Designing a minibinder against CutA

The starting design is a 93-residue minibinder that lays its first two helices across the divalent-cation tolerance protein CutA from Verrucomicrobiota. The structures and binding effects described here are all computed rather than measured, and may be mistaken.

Target sequence: MKLALTTFATQEEAAAVVRQLLEERVIACGTILPPARSLYVWHGKVEDSTESVVLLKTGASRLDDLRERLLALHPYDTPEFVVLDPETASPAYLAWVRQSCGE

Starting binder sequence: GERRRRERAELRALIQEVFDELVEANRAFRARKARLSSEEARFQLSKEKRALFRKAFRFIMEARDPDYDFEEAKRNLKAILREIRRRIRELQQ

In silico complex, binder last:
């Protein structure tokens, strides 16, 4: 399985896209974290934005499909899409993730 | 019952149409941005895309709420579909 981090401007936008990705079976789960502050430098200034971080869980074979669909549906031009590779997962949980994505 | 099931099916179909058109709109926005030399114009176009997507996602969320009025949800989804399609045509000109 793979994890992917992405970020939306609002909880509502995150939920809309996560629900669509679930219906397309390119993810098993999308956890929308509470609103967070993102601080970063942009054009020489420190920006301070409220954003919604999302943790996506998918089968390894669906990662390319997930990337394509997320980029196509995302309001940002260059959305965050950071893949994390779990060292391990319990066998039952891994089986559930794989089945949820059609693996 | 039966009426409610038909209503939910109709809204699901409209929601899918909206997502399909948002994908096409994203493509059209990216193509138009690639033709712009002004950073201000590209920034304005990015703002317009975000606003359009935010509006569409609000109507989708309302339509997925079982307590939201069916006729209003249907009207809003059809209105945003027309708006997205109009914007795609404008971007492609």
């Amino acid at each position: 399985m793979k994890l992917a981090l992405t970020t939306f401007a609002t909880q509502e936008e995150a939920a809309a896209v996560v629900r669509q990705l679930l219906e397309e079976r390119v993810i098993a789960c999308g956890t929308i974290l509470p609103p967070a502050r993102s601080l970063y430098v942009w054009h020489g200034k420190v920006e301070d934005s409220t954003e919604s971080v999302v943790l996506l869980k998918t089968g390894a074979s669906r990662l390319d499909d997930l990337r394509e669909r997320l980029l196509a549906l995302h309001p940002y031009d260059t959305p965050e899409f950071v893949v994390l590779d779990p060292e391990t997962a319990s066998p039952a949980y891994l089986a559930w993730v794989r089945q949820s994505c059609g693996e | 019952g039966e009426r409610r099931r038909r209503e939910r099916a109709e809204l699901r179909a409209l929601i899918q149409e909206v997502f399909d058109e948002l994908v096409e709109a994203n493509r059209a926005f990216r193509a138009r941005k690639a033709r712009l030399s002004s950073e201000e114009a590209r920034f304005q176009l990015s703002k317009e895309k975000r606003a359009l997507f935010r509006k569409a996602f609000r109507f989708i969320m309302e339509a997925r709420d079982p307590d939201y009025d069916f006729e209003e949800a249907k009207r809003n989804l059809k209105a945003i579909l027309r708006e997205i399609r109009r914007r795609i045509r404008e971007l492609q000109q």

On the binder's first helix, F19 rests against target Q20 and L73, and N26 hydrogen-bonds to the backbone of target L71 and A72. On the second, binder F53 and F57 cover a surface that includes target A16, V17, L73 and P75, while binder K49 reaches the target loop running from H74 to D77. Each new design is made from the running best and compared with it.

What comes of changing the binder's V to A at position 23 and R to H at position 58? V23 lies against target A72 and L73, while R58 has no lasting partner. The design is predicted to bind better and becomes the running best. A23 only grazes the target, and H58 hydrogen-bonds to target E12. Relief of crowding or the new bond could be responsible, but the pair cannot be separated.

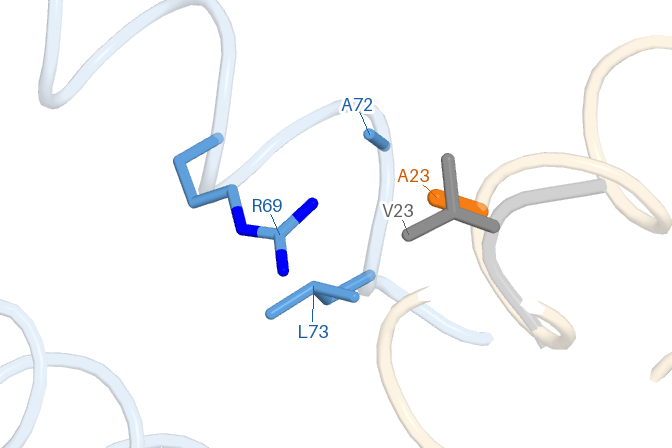
V to A at position 23 beside target R69, A72 and L73, with the old side chain gray, the new one orange and target residues blue. Throughout, dashed lines are the polar contacts of just the one model drawn; some don't hold up in repeat predictions, and the text doesn't count them.

How does the binder fare with E to I at position 39 and K to R at position 49? E39 makes no regular contact, whereas K49 bonds to the backbone of target P75 and Y76 and forms a salt bridge with target D77. The modelled interface deteriorates sharply. I39 stays clear of the target. R49 keeps the salt bridge but shifts its backbone bonds to target H74 and P75, and binder N26 loses its own backbone bonds. The bulkier arginine may disturb the fit, though it is not tested alone.

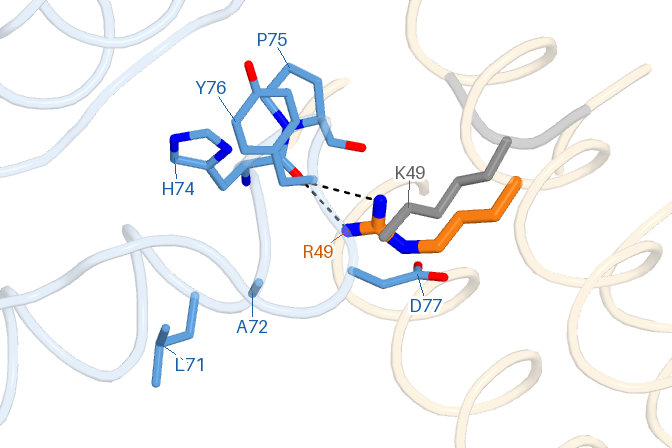
K to R at position 49, with target L71, A72 and H74 through D77.

What about F to Y at position 19 with L to N at position 22? Binder F19 contacts target Q20 and L73, and L22 just brushes target A72. This pair is computed to be unfavorable. Y19 adds a hydrogen bond to the backbone of target A16, while N22 remains marginal. Burying a hydroxyl, or replacing leucine with a residue less suited to a helix, may cost more than that bond returns.

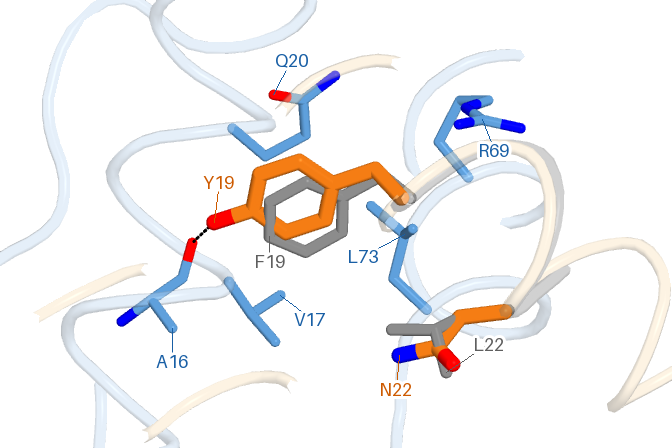
F to Y at position 19 and L to N at position 22, near target A16, Q20 and L73.

Suppose the binder takes K to P at position 33 and R to Q at position 64? K33 pairs with target D77, and R64 lies on target R19 while bonding to target Q20 and the A16 backbone. The substitutions are predicted to be tolerated, with no clear gain, so the running best stands. P33 leaves the target and Q64 scarcely reaches it, suggesting that the old polar contacts add little overall.

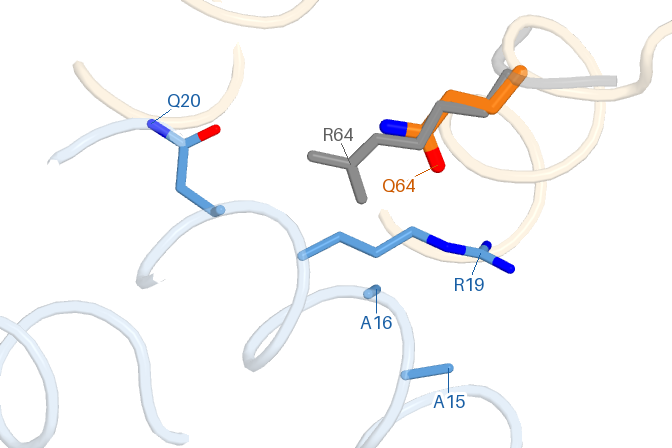
R to Q at position 64, with target A15, A16, R19 and Q20.

What follows from R to H at position 12 and F to I at position 19? Binder R12 forms a salt bridge with target E23, and F19 sits on target Q20 and L73. Predicted binding is about the same. H12 hardly meets target E23, but I19 keeps both of the ring's partners, so an aromatic side chain seems optional here.

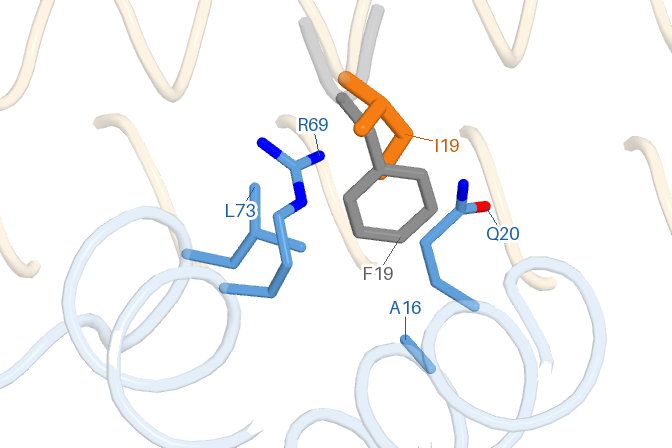
F to I at position 19, near target Q20 and L73.

What does F to A at position 43 do? This second-helix phenylalanine has no persistent contact with the target. Its removal is predicted to be harmless. The alanine makes no contact either, which probably explains the lack of effect.

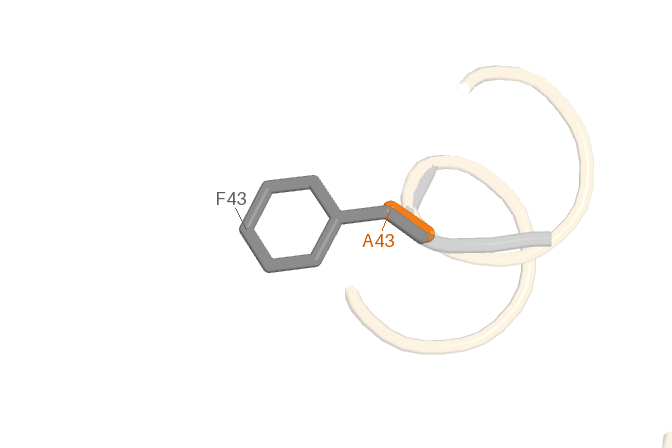
F to A at position 43, with no target residue near enough to draw.

And K to L at position 49? The binder's lysine touches target P75, bonds to the loop backbone and pairs with target D77. The modelled interface holds level. L49 gives up all of these contacts, but binder R30 now bonds to the backbone of target Y76 and D77, perhaps compensating.

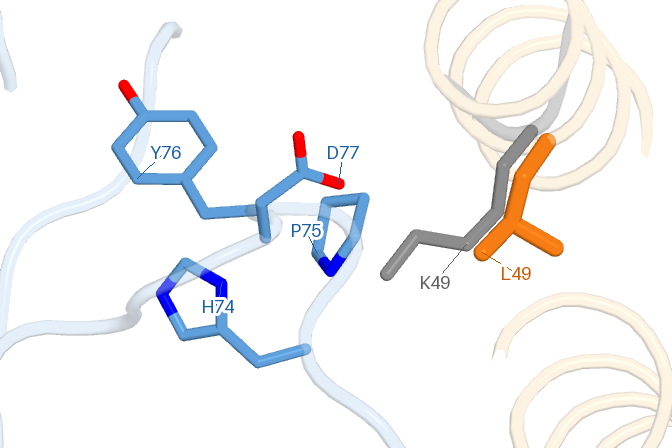
K to L at position 49, beside target H74, P75, Y76 and D77.

How does A to K at position 23 turn out? The binder's alanine lightly touches target R69, A72 and L73. The change is predicted to be severely damaging. K23 presses on target A72 and brings its positive charge close to target R69, while binder D20 loses its salt bridge to that arginine. Repulsion and crowding are the likely causes.

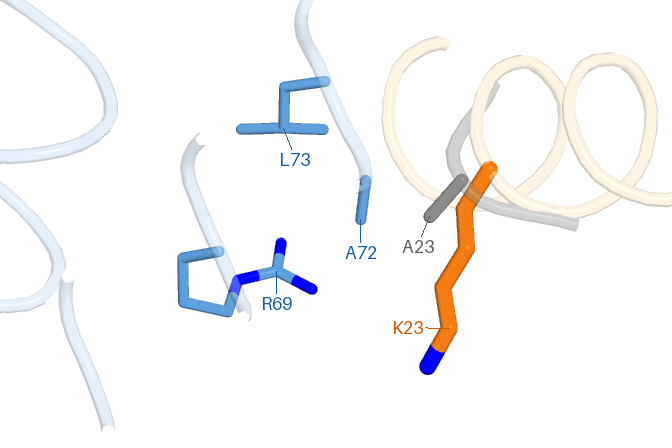
A to K at position 23, facing target R69, A72 and L73.

Where does E to S at position 39 lead? The binder's glutamate holds no steady partner on the target. The substitution is computed to be neutral. Serine finds no partner either, as expected at the edge of the site.

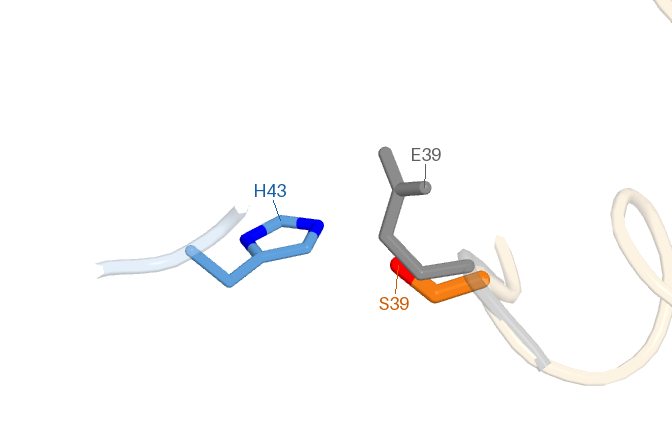
E to S at position 39, with target H43.

What happens with R to I at position 12 and F to L at position 19? Binder R12 pairs with target E23, and F19 spans target Q20 and L73. This design is predicted to bind far worse. I12 loses contact, L19 reaches only target Q20, and binder Q16 loses its hydrogen bonds. The earlier histidine and isoleucine pair also gave up the salt bridge but still covered target L73, so losing that cover is a plausible, unproven cause.

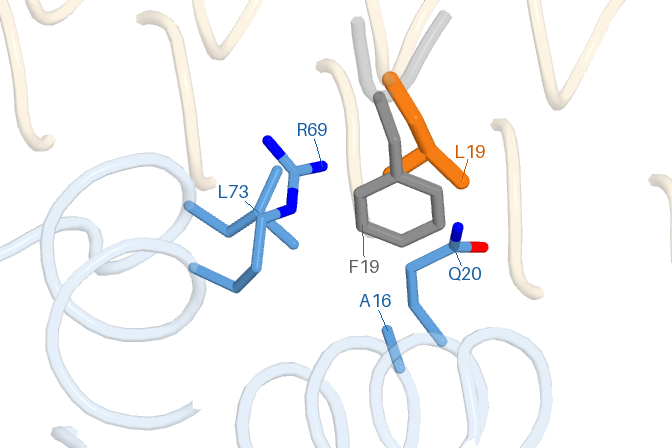
F to L at position 19, with target A16, Q20, R69 and L73.

What is the effect of Q to N at position 16? The binder's glutamine hydrogen-bonds to target Q20 and E24. The modelled interface improves, and this design becomes the running best. N16 keeps only the bond to target Q20, and binder N26 settles against target A72. The shorter amide may let the helix sit more snugly.

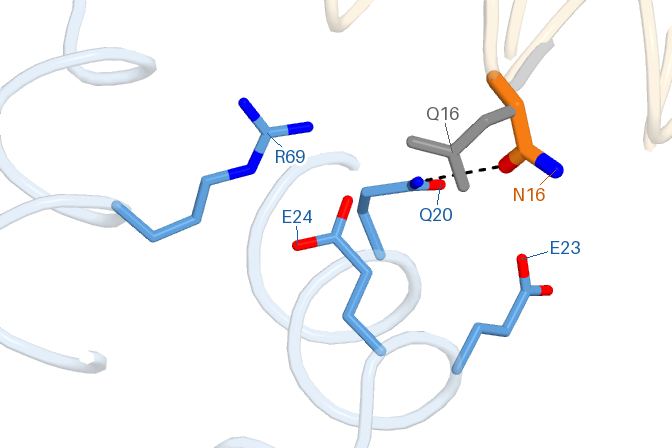
Q to N at position 16, near target Q20, E23 and E24.

What if the binder then takes N to H at position 16? The asparagine's partner is target Q20. The swap is predicted to be harmful. Histidine makes the same hydrogen bond, so the contacts do not explain the loss, though a ring may fit less easily than a small amide.

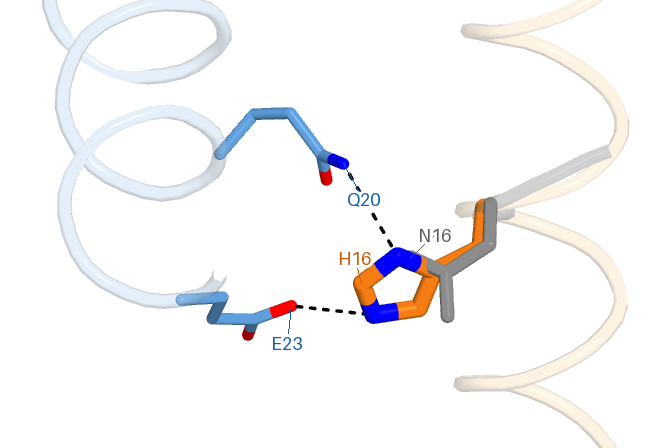
N to H at position 16, with target Q20 and E23.

How do F to W at position 19 and N to R at position 26 play out? Binder F19 meets target Q20 and L73, while N26 touches target A72 and bonds to the backbone of target L71 and A72. Together they are computed to be strongly unfavorable. W19 spreads onto target A16 and V17 and bonds to target Q20, which binder N16 releases. R26 exchanges the A72 backbone bond for one at target D77. Either large side chain might force the helix out of place despite the added contacts.

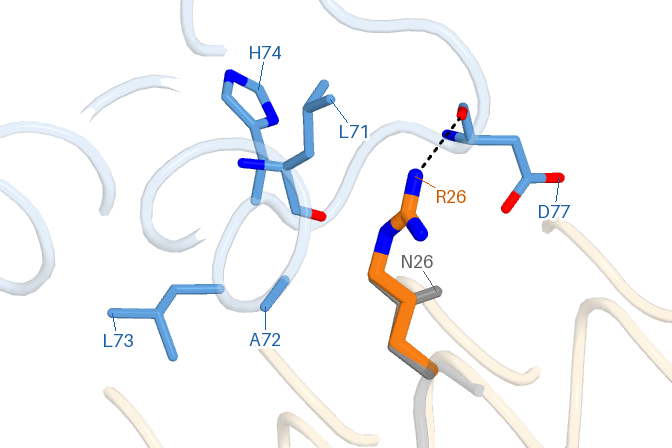
N to R at position 26, with target L71 through H74 and D77.

What does N to L at position 26 do by itself? The binder's amide bonds to the backbone of target L71 and A72, at the end of a helix. Predicted binding becomes much worse. L26 still touches target A72 but cannot form those bonds, and binder K49 and F53 lose some contacts too. Carbonyls at a helix end lack partners within the helix, so asparagine probably supplies what a similarly sized nonpolar group cannot.

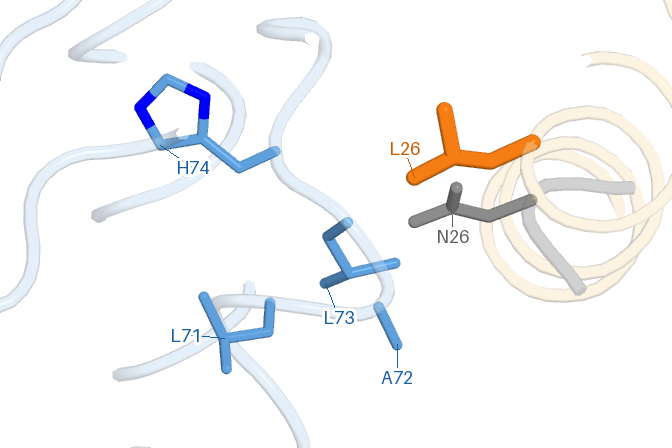
N to L at position 26, beside target L71, A72, L73 and H74.

What becomes of the design with R to L at position 54? Binder R54 forms a salt bridge with target E13. Leucine is predicted to be tolerated, without clear benefit. It rests against target E13 while binder R50 takes over the salt bridge, which may offset the loss.

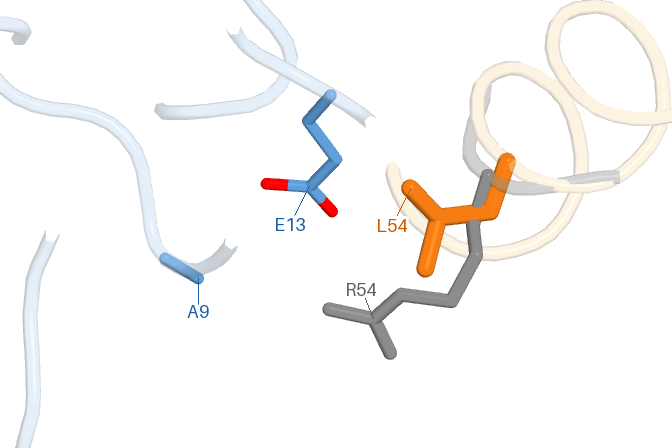
R to L at position 54, with target A9 and E13.

What about R to Y at position 64? In the running best, this arginine lies on target R19, bonds to target Q20 and the A16 backbone, and pairs with target E23. The substitution is predicted to be advantageous and is carried forward. Y64 keeps only the contact with target R19, while binder F19, R54 and H58 gain packing on target A16, E13 and E12 respectively. An aromatic ring can lie against arginine without repelling it. Glutamine also removed the charge, without gain in its paired design, so the ring itself probably matters.

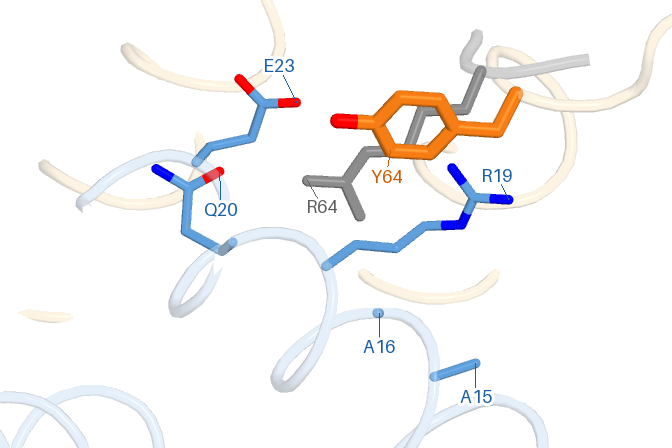
R to Y at position 64, near target A16, R19, Q20 and E23.

How does the binder respond to E to R at position 39? The glutamate now just skims target H43. The modelled interface neither improves nor deteriorates. R39 lies against that histidine and hydrogen-bonds to it, but such a peripheral contact appears to be worth little.

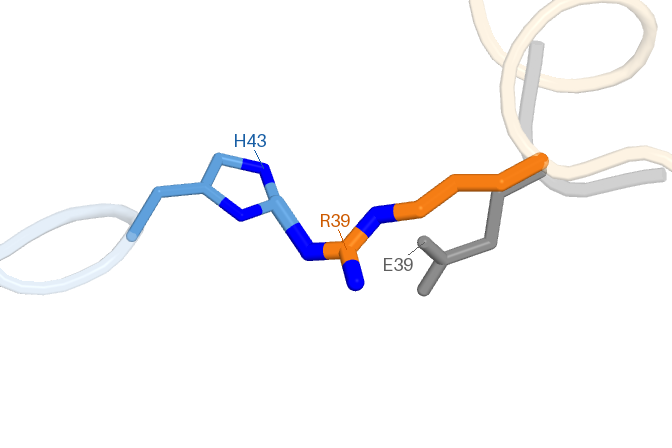
E to R at position 39, beside target H43.

What comes of F to M at position 53? The binder's ring covers target L73, H74 and P75. The change is predicted to be harmless but no improvement, and is not kept. Methionine covers the same residues, suggesting that a flexible nonpolar chain can stand in for the ring.

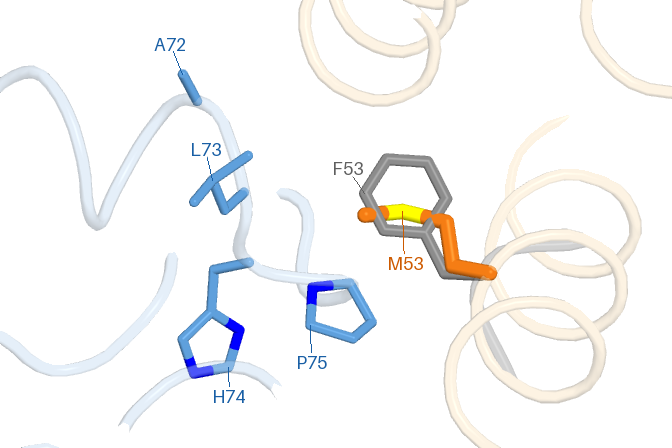
F to M at position 53, against target L73, H74 and P75.

What results from I to L at position 15 and R to F at position 50? Binder I15 only grazes target Q20, and R50 lies along target P75 and Y76. The design is predicted to bind worse. L15 loses touch, and F50 keeps the loop contacts while adding target A9. Meanwhile binder H58 lets go of target E12, and R54 no longer rests on target E13. The new ring may shift the second helix, although neither substitution is isolated.

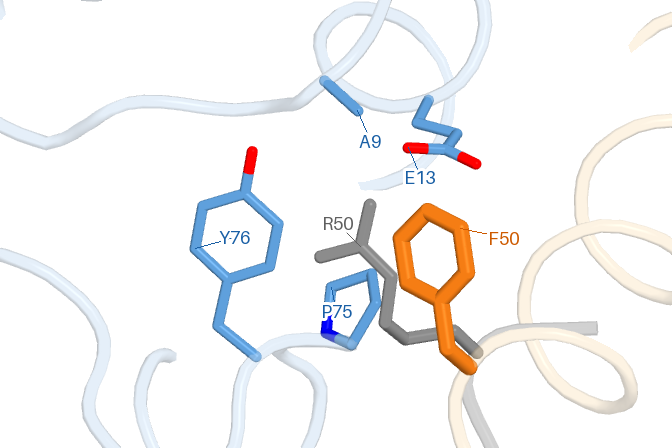
R to F at position 50, with target A9, E13, P75 and Y76.

The overall best design carries Q to N at position 16, V to A at position 23, R to H at position 58 and R to Y at position 64. It is predicted to bind far better than the start, with a confidently modelled interface.

Final binder sequence: GERRRRERAELRALINEVFDELAEANRAFRARKARLSSEEARFQLSKEKRALFRKAFHFIMEAYDPDYDFEEAKRNLKAILREIRRRIRELQQ

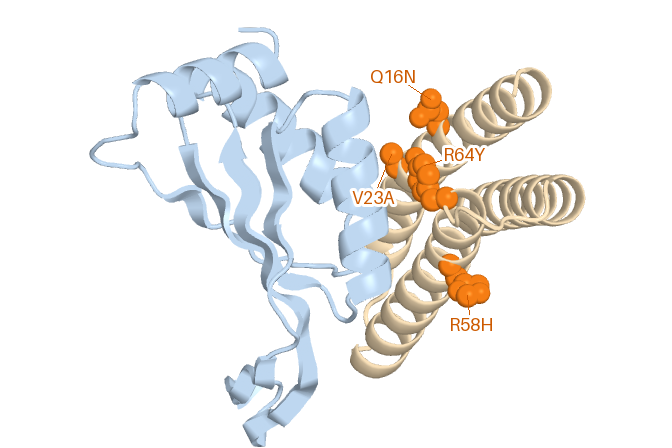
The final complex, with the target pale blue, the binder pale orange and side chains that differ from the start as orange spheres.

Against this target, the predictions favor a nonpolar core in which binder positions 19, 53 and 57 cover target A16, V17, L73 and P75. Phenylalanine serves at each, with methionine tolerated at 53 and, in a paired design, isoleucine at 19. Around that core they favor asparagine at 26 for the backbone of target L71 and A72, a short amide at 16 for target Q20, and tyrosine at 64 against target R19. Alanine at 23 and histidine at 58, facing target E12, are favored as a pair. The salt bridges from binder positions 49 and 54 appear replaceable, and positions 39 and 43 offer little.

The predictions argue against a long positive side chain at 23 near target R69, a nonpolar replacement at 26 and histidine at 16. On the weaker evidence of paired substitutions, they also discourage tyrosine, tryptophan or leucine at 19, arginine at 26 or 49, and phenylalanine at 50.